Nanobody mutations against a DUF3658 domain-containing protein

The target was a DUF3658 domain-containing protein from Burkholderiaceae: MTSRQEQAVQSLNAAQLQQIDEAIMRNVISNWRKVSRVVGTALVENSEHIKDIPDLFYAQRIGMLAAAGKLEITGDALDIRHTEVRLPTKA

The starting nanobody, numbered sequentially along its chain, was: QVQLQESGGGLVQAGGSLRLSCAASGNIDSLDFMGWYRQAPGKEREFVAAIFDDEDGLYADSVKGRFTISRDNAKNTVYLQMNSLKPEDTAVYYCASFFNGYWGQGTQVTVSS

The two are predicted to dock like this:
Amino acid sequence: MTSRQEQAVQSLNAAQLQQIDEAIMRNVISNWRKVSRVVGTALVENSEHIKDIPDLFYAQRIGMLAAAGKLEITGDALDIRHTEVRLPTKA
Amino acid sequence: QVQLQESGGGLVQAGGSLRLSCAASGNIDSLDFMGWYRQAPGKEREFVAAIFDDEDGLYADSVKGRFTISRDNAKNTVYLQMNSLKPEDTAVYYCASFFNGYWGQGTQVTVSS
Repeated sequence: MTSRQEQAVQSLNAAQLQQIDEAIMRNVISNWRKVSRVVGTALVENSEHIKDIPDLFYAQRIGMLAAAGKLEITGDALDIRHTEVRLPTKA
Repeated sequence: QVQLQESGGGLVQAGGSLRLSCAASGNIDSLDFMGWYRQAPGKEREFVAAIFDDEDGLYADSVKGRFTISRDNAKNTVYLQMNSLKPEDTAVYYCASFFNGYWGQGTQVTVSS
């Protein structure tokens, strides 16, 4: 992670953090989807107004959302090429 | 290391078309998510289009319906078909591998009115 990326992460406010999480959740579906797909699409959707945030930060958010029960996950969120996520199944 | 080489830029009249190419070479196991940024003089670099390795594409709102991104995985090449070009599309267009941070040197596109 570059110095610019570190500063961008440190400068995130609560509204921007919510926008990152919302972009992630818009891109998770009921079928398994690779973390890299979710991250890439969310990063691009936010690219006009949230700049210099690294892909691995989005992956960290995915891990936190999974821990909060907002999505299911098959492994380590930071293993973005192999780990998959989906919307929780109905209880 | 990955090298990205853009080609296909040039001068075109408004309403015209150009097709940009980006050939990747070197250690290319990282081409999952590739695409294009552009930068006009005095402006920040902006996203144009991106494509996943399964050929699903993403576009900036400003180019939807006019630009088409595609790829040939056998050649490790990404293409940007630019139709209905406007003077506002004038910029240096950079090929990028978004996850790895590799960038090309850019190719100039100039759209005259």

Every structure and outcome here reflects how a structure prediction model saw the interface, and none was measured in a lab.

Trial 1. We began in the binder's CDR1, with D29E and S30L. D29 made a backbone hydrogen bond with the target's loop residue R81, which S30 only grazed. The pair was expected to improve binding, and it became the parent sequence for what followed. E29 kept the hydrogen bond and also packed against R81, while L30 stayed at the margin. Glutamate's extra length may have helped, though the mutations were not tested separately.

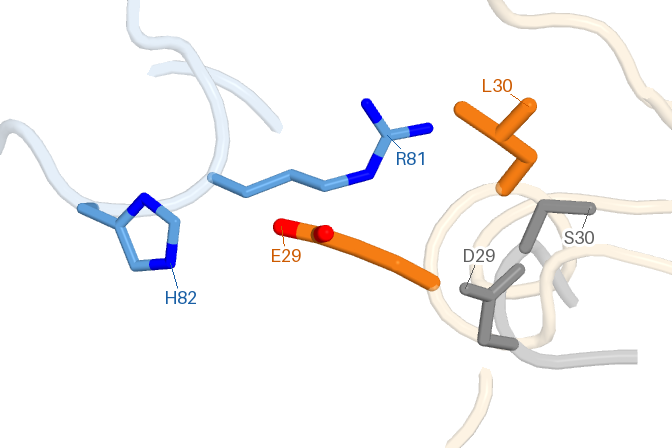
D29E and S30L near the target's R81 and H82, with old side chains in gray, new ones in orange and target residues in blue. Only one of the repeated predictions is pictured each time, with dashes for its possible hydrogen bonds; only those that persist from model to model count as bonds in the text.

Trial 2. D32I and F33S were also in CDR1. D32 packed against the target's R81 and formed a salt bridge with it, and F33 lay on the helical G40. For this pair, the model expected binding to fall sharply. It could no longer place the binder with confidence. Isoleucine cannot pair with a charge and serine covers far less surface than phenylalanine, so either loss could have been responsible.

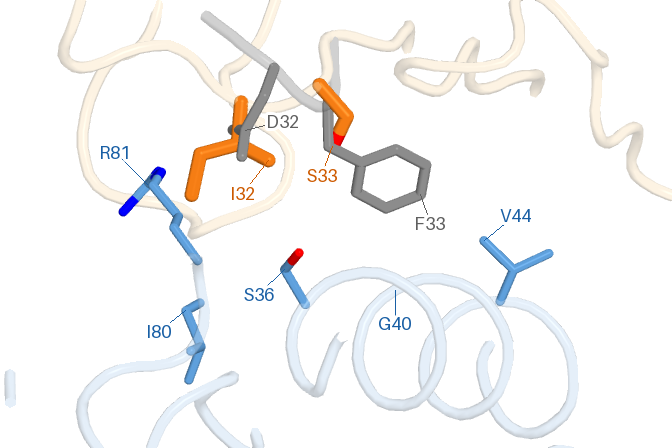
D32I and F33S laid onto the parent's pose, with the target's S36, G40, V44, I80 and R81.

Trial 3. Here E29W came with F99I. The binder's E29 rested against the target's R81, while F99, in CDR3, nestled among the target's S36, G40, L43, D55 and I80. Our model estimated that these mutations greatly diminished binding. No reliable arrangement of the chains emerged. A branched isoleucine may have filled the space of a flat ring poorly, but the bulky tryptophan could also have been at fault.

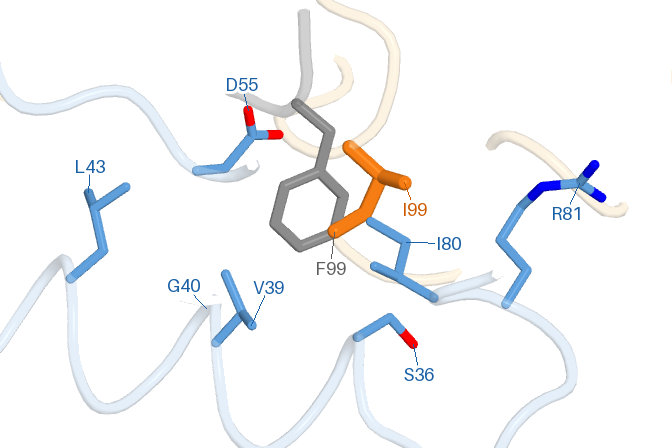
F99I among the target's S36, V39, G40, L43, D55, I80 and R81.

Trial 4. Next were L58S and F99R. The binder's L58, in CDR2, touched the target's V44, and F99 sat in its niche between G40 and I80. With both installed, the nanobody was predicted to be a far inferior binder. Its position on the target became uncertain. Both mutations traded hydrophobic side chains for polar ones, and arginine probably brought a positive charge close to the target's R81.

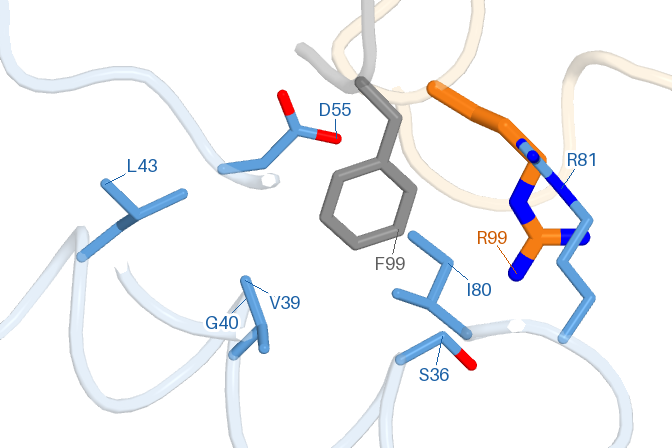
F99R laid onto the parent's pose, with the target's S36, G40, L43, D55, I80 and R81.

Trial 5. F52W and L58Y both lay in CDR2, where F52 packed against the target's R37 and G40, and L58 against V44. Given these mutations, the binder was judged likely to bind the target better, and both entered the parent sequence. W52 extended its packing to the target's S36 and hydrogen-bonded to T41, while Y58 covered T41 as well as V44. Larger rings plausibly suited this helix, where glycine leaves room for a close approach. The gain came even though the binder's D32 stopped packing on R81 and its D61 drew near the target's like-charged E48.

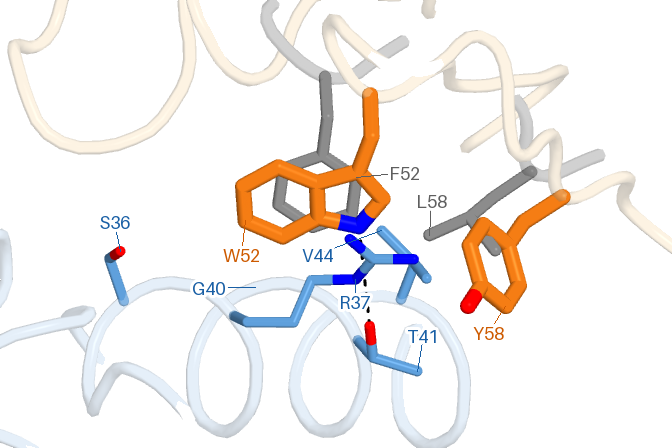
F52W and L58Y beside the target's S36, R37, G40, T41 and V44.

Trial 6. We then had Y58D with F99Y. The binder's Y58 lay across the target's T41 and V44, and F99 contacted S36, G40, D55 and I80. The combination was expected to weaken binding severely. Y99 kept that packing, reached R81 and hydrogen-bonded to the backbone of S36 and G40. D58, however, touched only V44, and the binder's W52 lost its hydrogen bond to T41. An acid against valine was a plausible liability, and so was a hydroxyl in a snug niche.

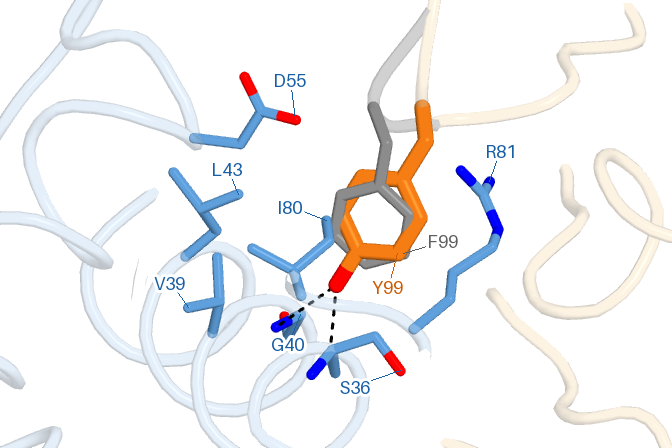
F99Y among the target's S36, G40, L43, D55, I80 and R81.

Trial 7. This trial combined D54E, Y58V and F98E. The binder's D54, in CDR2, formed a salt bridge with the target's R37. Y58 covered T41 and V44, and F98, in CDR3, also leaned on V44. For this trio, the model expected a steep fall in binding. It found no convincing placement for the binder. D54E preserved the charge, so stripping the aromatic rings from around V44 seemed the likelier cause.

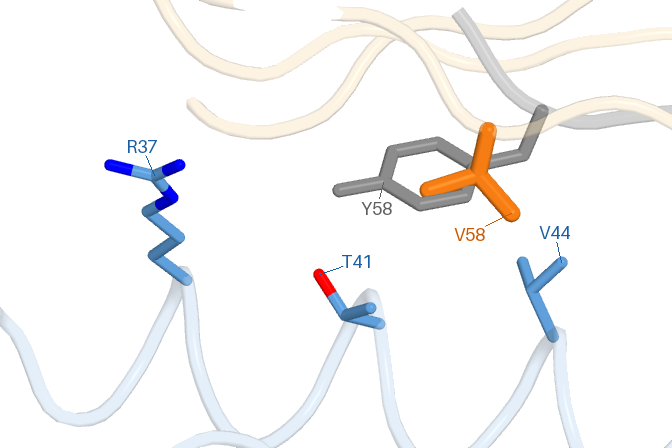
Y58V near the target's R37, T41 and V44.

Trial 8. E55G changed a CDR2 residue that had no consistent contact with the target. Our model estimated that it boosted binding, and it joined the parent sequence. G55 made no consistent contact either, so the contacts did not explain the gain. Glycine may have eased a turn in the loop, but that is conjecture.

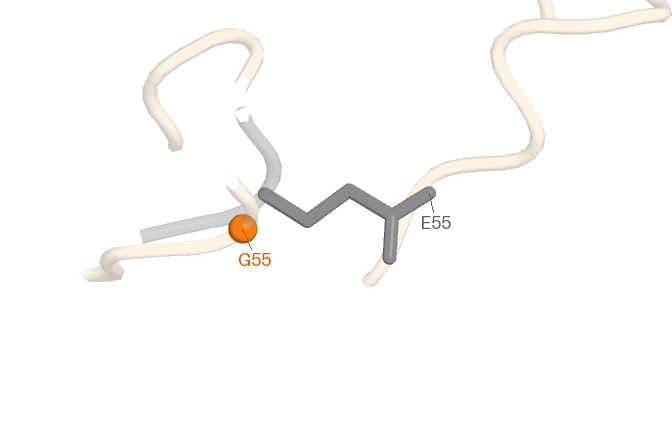
E55G, with no target residue close enough to be drawn.

Trial 9. N100E altered a CDR3 asparagine that hydrogen-bonded to the target's R81. With it installed, the nanobody was predicted to be a roughly equivalent binder, and the parent sequence stayed as it was. E100 formed a salt bridge with R81 instead. Charged groups pay a price for shedding water, which may have cancelled any advantage over the hydrogen bond.

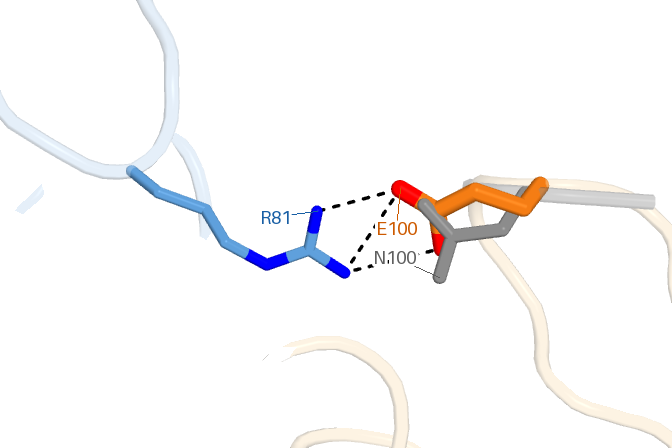
N100E beside the target's R81.

Trial 10. D32E, F33L and F99Y came together. The binder's D32 paired with the target's R81, F33 packed on G40 and V44, and F99 on S36, G40, D55 and I80. Given all three, the binder was judged likely to bind much worse. E32 and L33 kept their predecessors' partners. Y99 again hydrogen-bonded to the target's backbone but no longer packed on S36 or I80. Elsewhere the binder gained salt bridges, from E29 to R81 and from R45 to D52, while its W52 slipped off S36. The new polar contacts apparently did not make up for poorer packing, although no single mutation could be blamed.

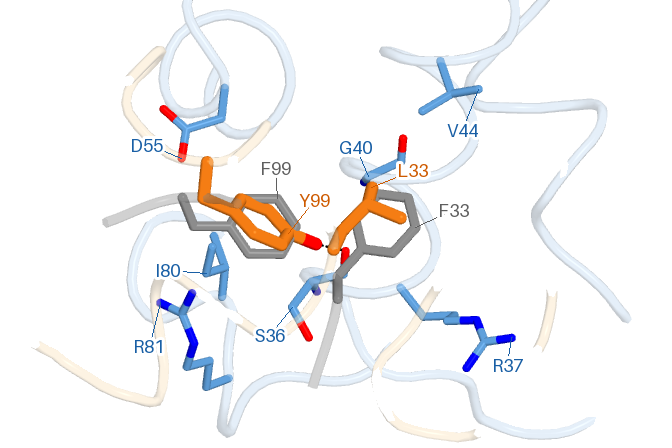
F99Y and F33L with the target's S36, R37, G40, V44, D55, I80 and R81.

Trial 11. Now came F33Y, W52N and N100D. The binder's F33 lay on the target's G40 and V44, W52 spanned S36, R37, G40 and T41, and N100 hydrogen-bonded to R81. The set was expected to weaken binding. Y33 added hydrogen bonds to R37 and T41, but N52 merely brushed R37. D100 lost R81 and sat near the target's D55, another acid. The missing tryptophan surface and this repulsion probably outweighed whatever tyrosine offered.

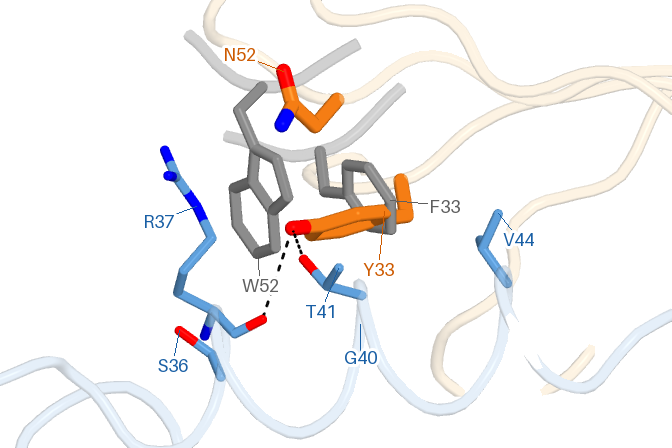
F33Y and W52N beside the target's S36, R37, G40, T41 and V44.

Trial 12. F98V and F99A changed neighbours in CDR3. F98 rested on the target's V44, and F99 on S36, G40, D55 and I80. For these mutations, the model expected binding to fall. V98 hardly reached V44, A99 only skimmed L43 and D55, and the binder's framework residues F47 and D61 lost contact with the target's S47 and E48, respectively. The smaller side chains were still hydrophobic, which suggested that size and shape mattered too.

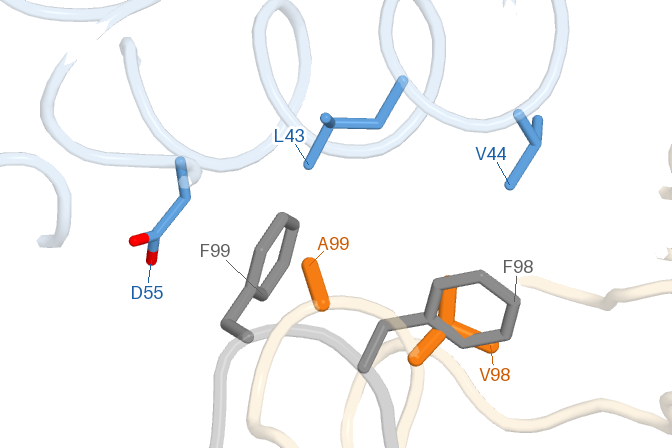
F99A and F98V near the target's L43, V44 and D55, with the old binder laid onto the new pose.

Trial 13. D32G and F98K replaced the binder's salt-bridge partner for the target's R81 and a ring that packed on V44. Our model estimated that they diminished binding drastically. It could not settle on a trustworthy complex. Glycine offers arginine no counter-charge, and lysine is a poor match for valine, so either could account for the result.

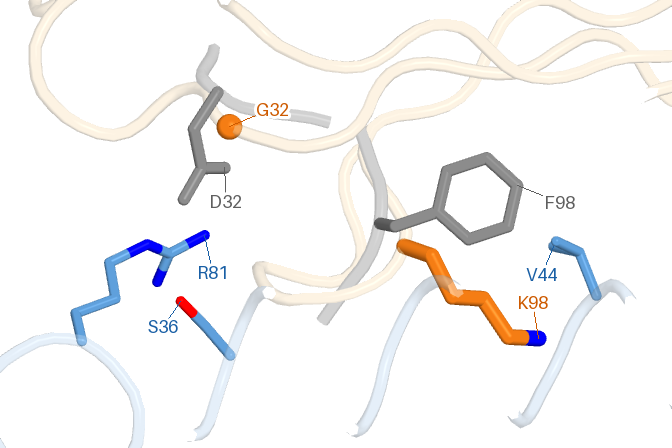
F98K and D32G laid onto the parent's pose, with the target's S36, V44 and R81.

Trial 14. N100W returned to the binder's asparagine that hydrogen-bonded to the target's R81. With this mutation installed, the nanobody was predicted to be a much poorer binder. W100 packed on R81 without the hydrogen bond. The binder's E29 lost its packing on R81 and a hydrogen bond to H82, and D61 lost its backbone hydrogen bond to E48. Since this mutation stood alone, the cost belonged to it, perhaps because the large ring crowded the target's loop.

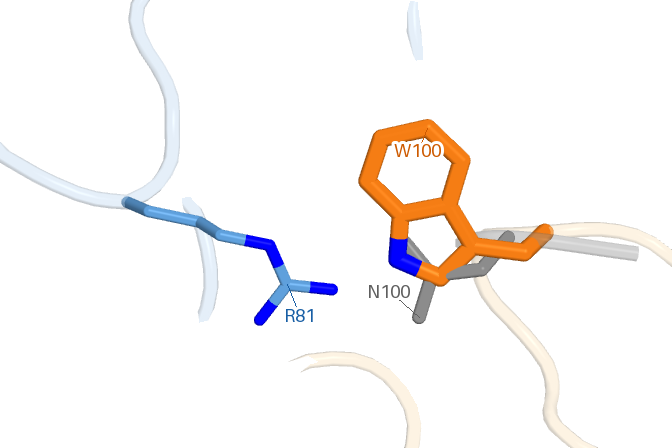
N100W beside the target's R81.

Trial 15. W52K and D56Y were both in CDR2. W52 covered the target's helix around G40, and D56 formed a salt bridge with its R37. Given this pair, the binder was judged likely to bind the target far worse. The model gave no dependable docking. Lysine would have removed a broad packing surface and put a positive charge near R37, although the tyrosine's share remained unknown.

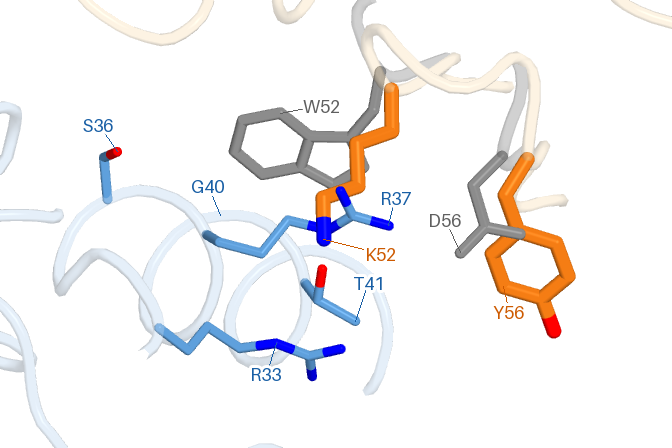
W52K and D56Y laid onto the parent's pose, with the target's R33, S36, R37, G40 and T41.

Trial 16. This trial joined D32E, D56V and N100E. The binder's D32 and D56 formed salt bridges with the target's R81 and R37, respectively, and N100 hydrogen-bonded to R81. Together the mutations were expected to improve binding, and all passed into the parent sequence. E32 kept R81, added a salt bridge to the target's K34 and hydrogen-bonded to S36. E100 paired with R81, while V56 scarcely met R37, so the bridge from position 56 was dispensable here. E32's longer reach was an attractive explanation, but it had not made those extra contacts in trial 10 and was never tested alone.

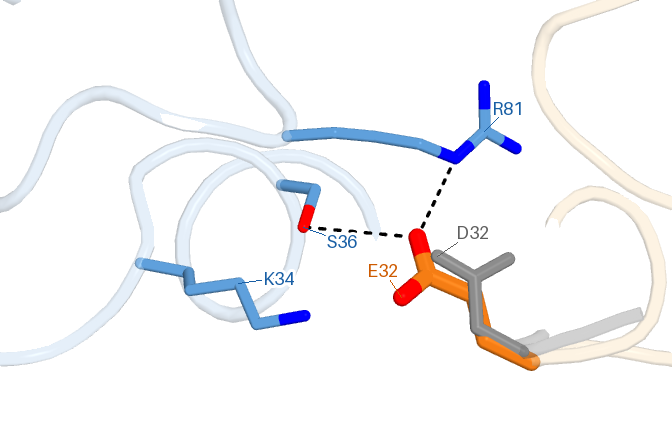
D32E with the target's K34, S36 and R81.

Trial 17. A50Y and D54N changed CDR2, where A50 lightly touched the target's V44 and D54 formed a salt bridge with R37. For this pair, the model expected binding to drop substantially, and the parent sequence was kept. Y50 found no lasting contact, and N54 only grazed R37. The binder's F98 gained packing on the target's L43, but W52 and F47 lost S36 and S47, respectively. With D56 already gone, D54N left R37 without a salt bridge, a likely cost, though the tyrosine may also have displaced its neighbours.

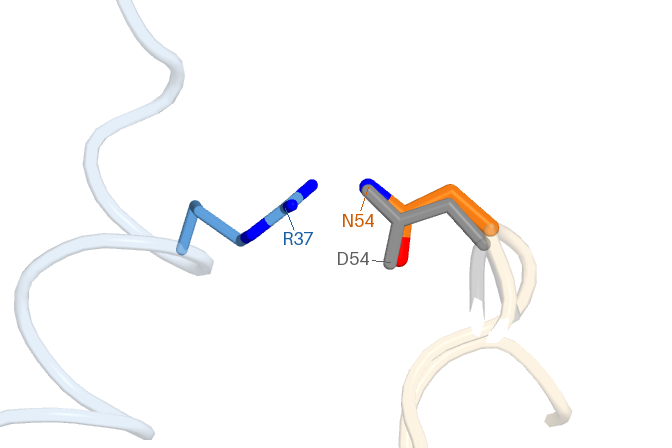
D54N beside the target's R37.

The best design overall came from trial 16 and carried D29E, S30L, D32E, F52W, E55G, D56V, L58Y and N100E. It was predicted to bind far better than the starting nanobody, with a confidently modelled interface.

Its sequence was: QVQLQESGGGLVQAGGSLRLSCAASGNIELLEFMGWYRQAPGKEREFVAAIWDDGVGYYADSVKGRFTISRDNAKNTVYLQMNSLKPEDTAVYYCASFFEGYWGQGTQVTVSS

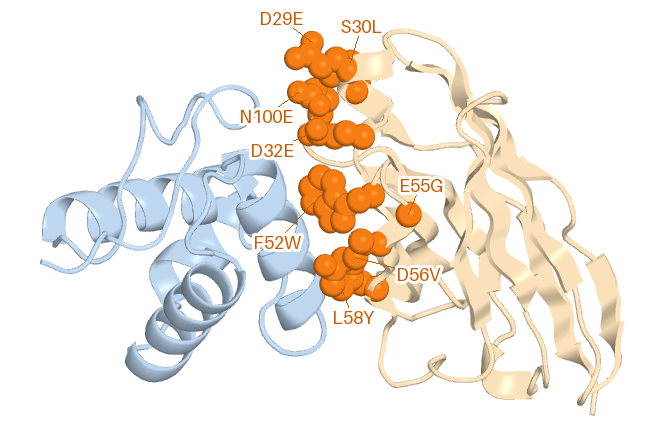
The whole final complex, with the target in pale blue, the binder in pale orange and the side chains that differ from the start as orange spheres.

So what did this target want? The predictions favored aromatic cover for its helix from S36 to V44, supplied by the binder's F33, W52, Y58, F98 and F99, with F47 helping from the framework. Every variant that replaced F99 fared worse, even with tyrosine, although each carried other mutations too.

Around that core, the predictions favored acids facing the target's basic residues: the binder's E32 toward K34 and R81, and D54 toward R37, with E29 also resting against R81. Position 100 did about equally well with asparagine or glutamate, either of which could engage R81, and glycine was preferred to glutamate at 55 for reasons the contacts did not reveal.

The predictions argued against tryptophan at 100 and, less directly, against shrinking the core rings, putting charges in their place, or removing the acids at 32 and 54. Extra hydrogen bonds and salt bridges did not rescue the designs that gave up core packing.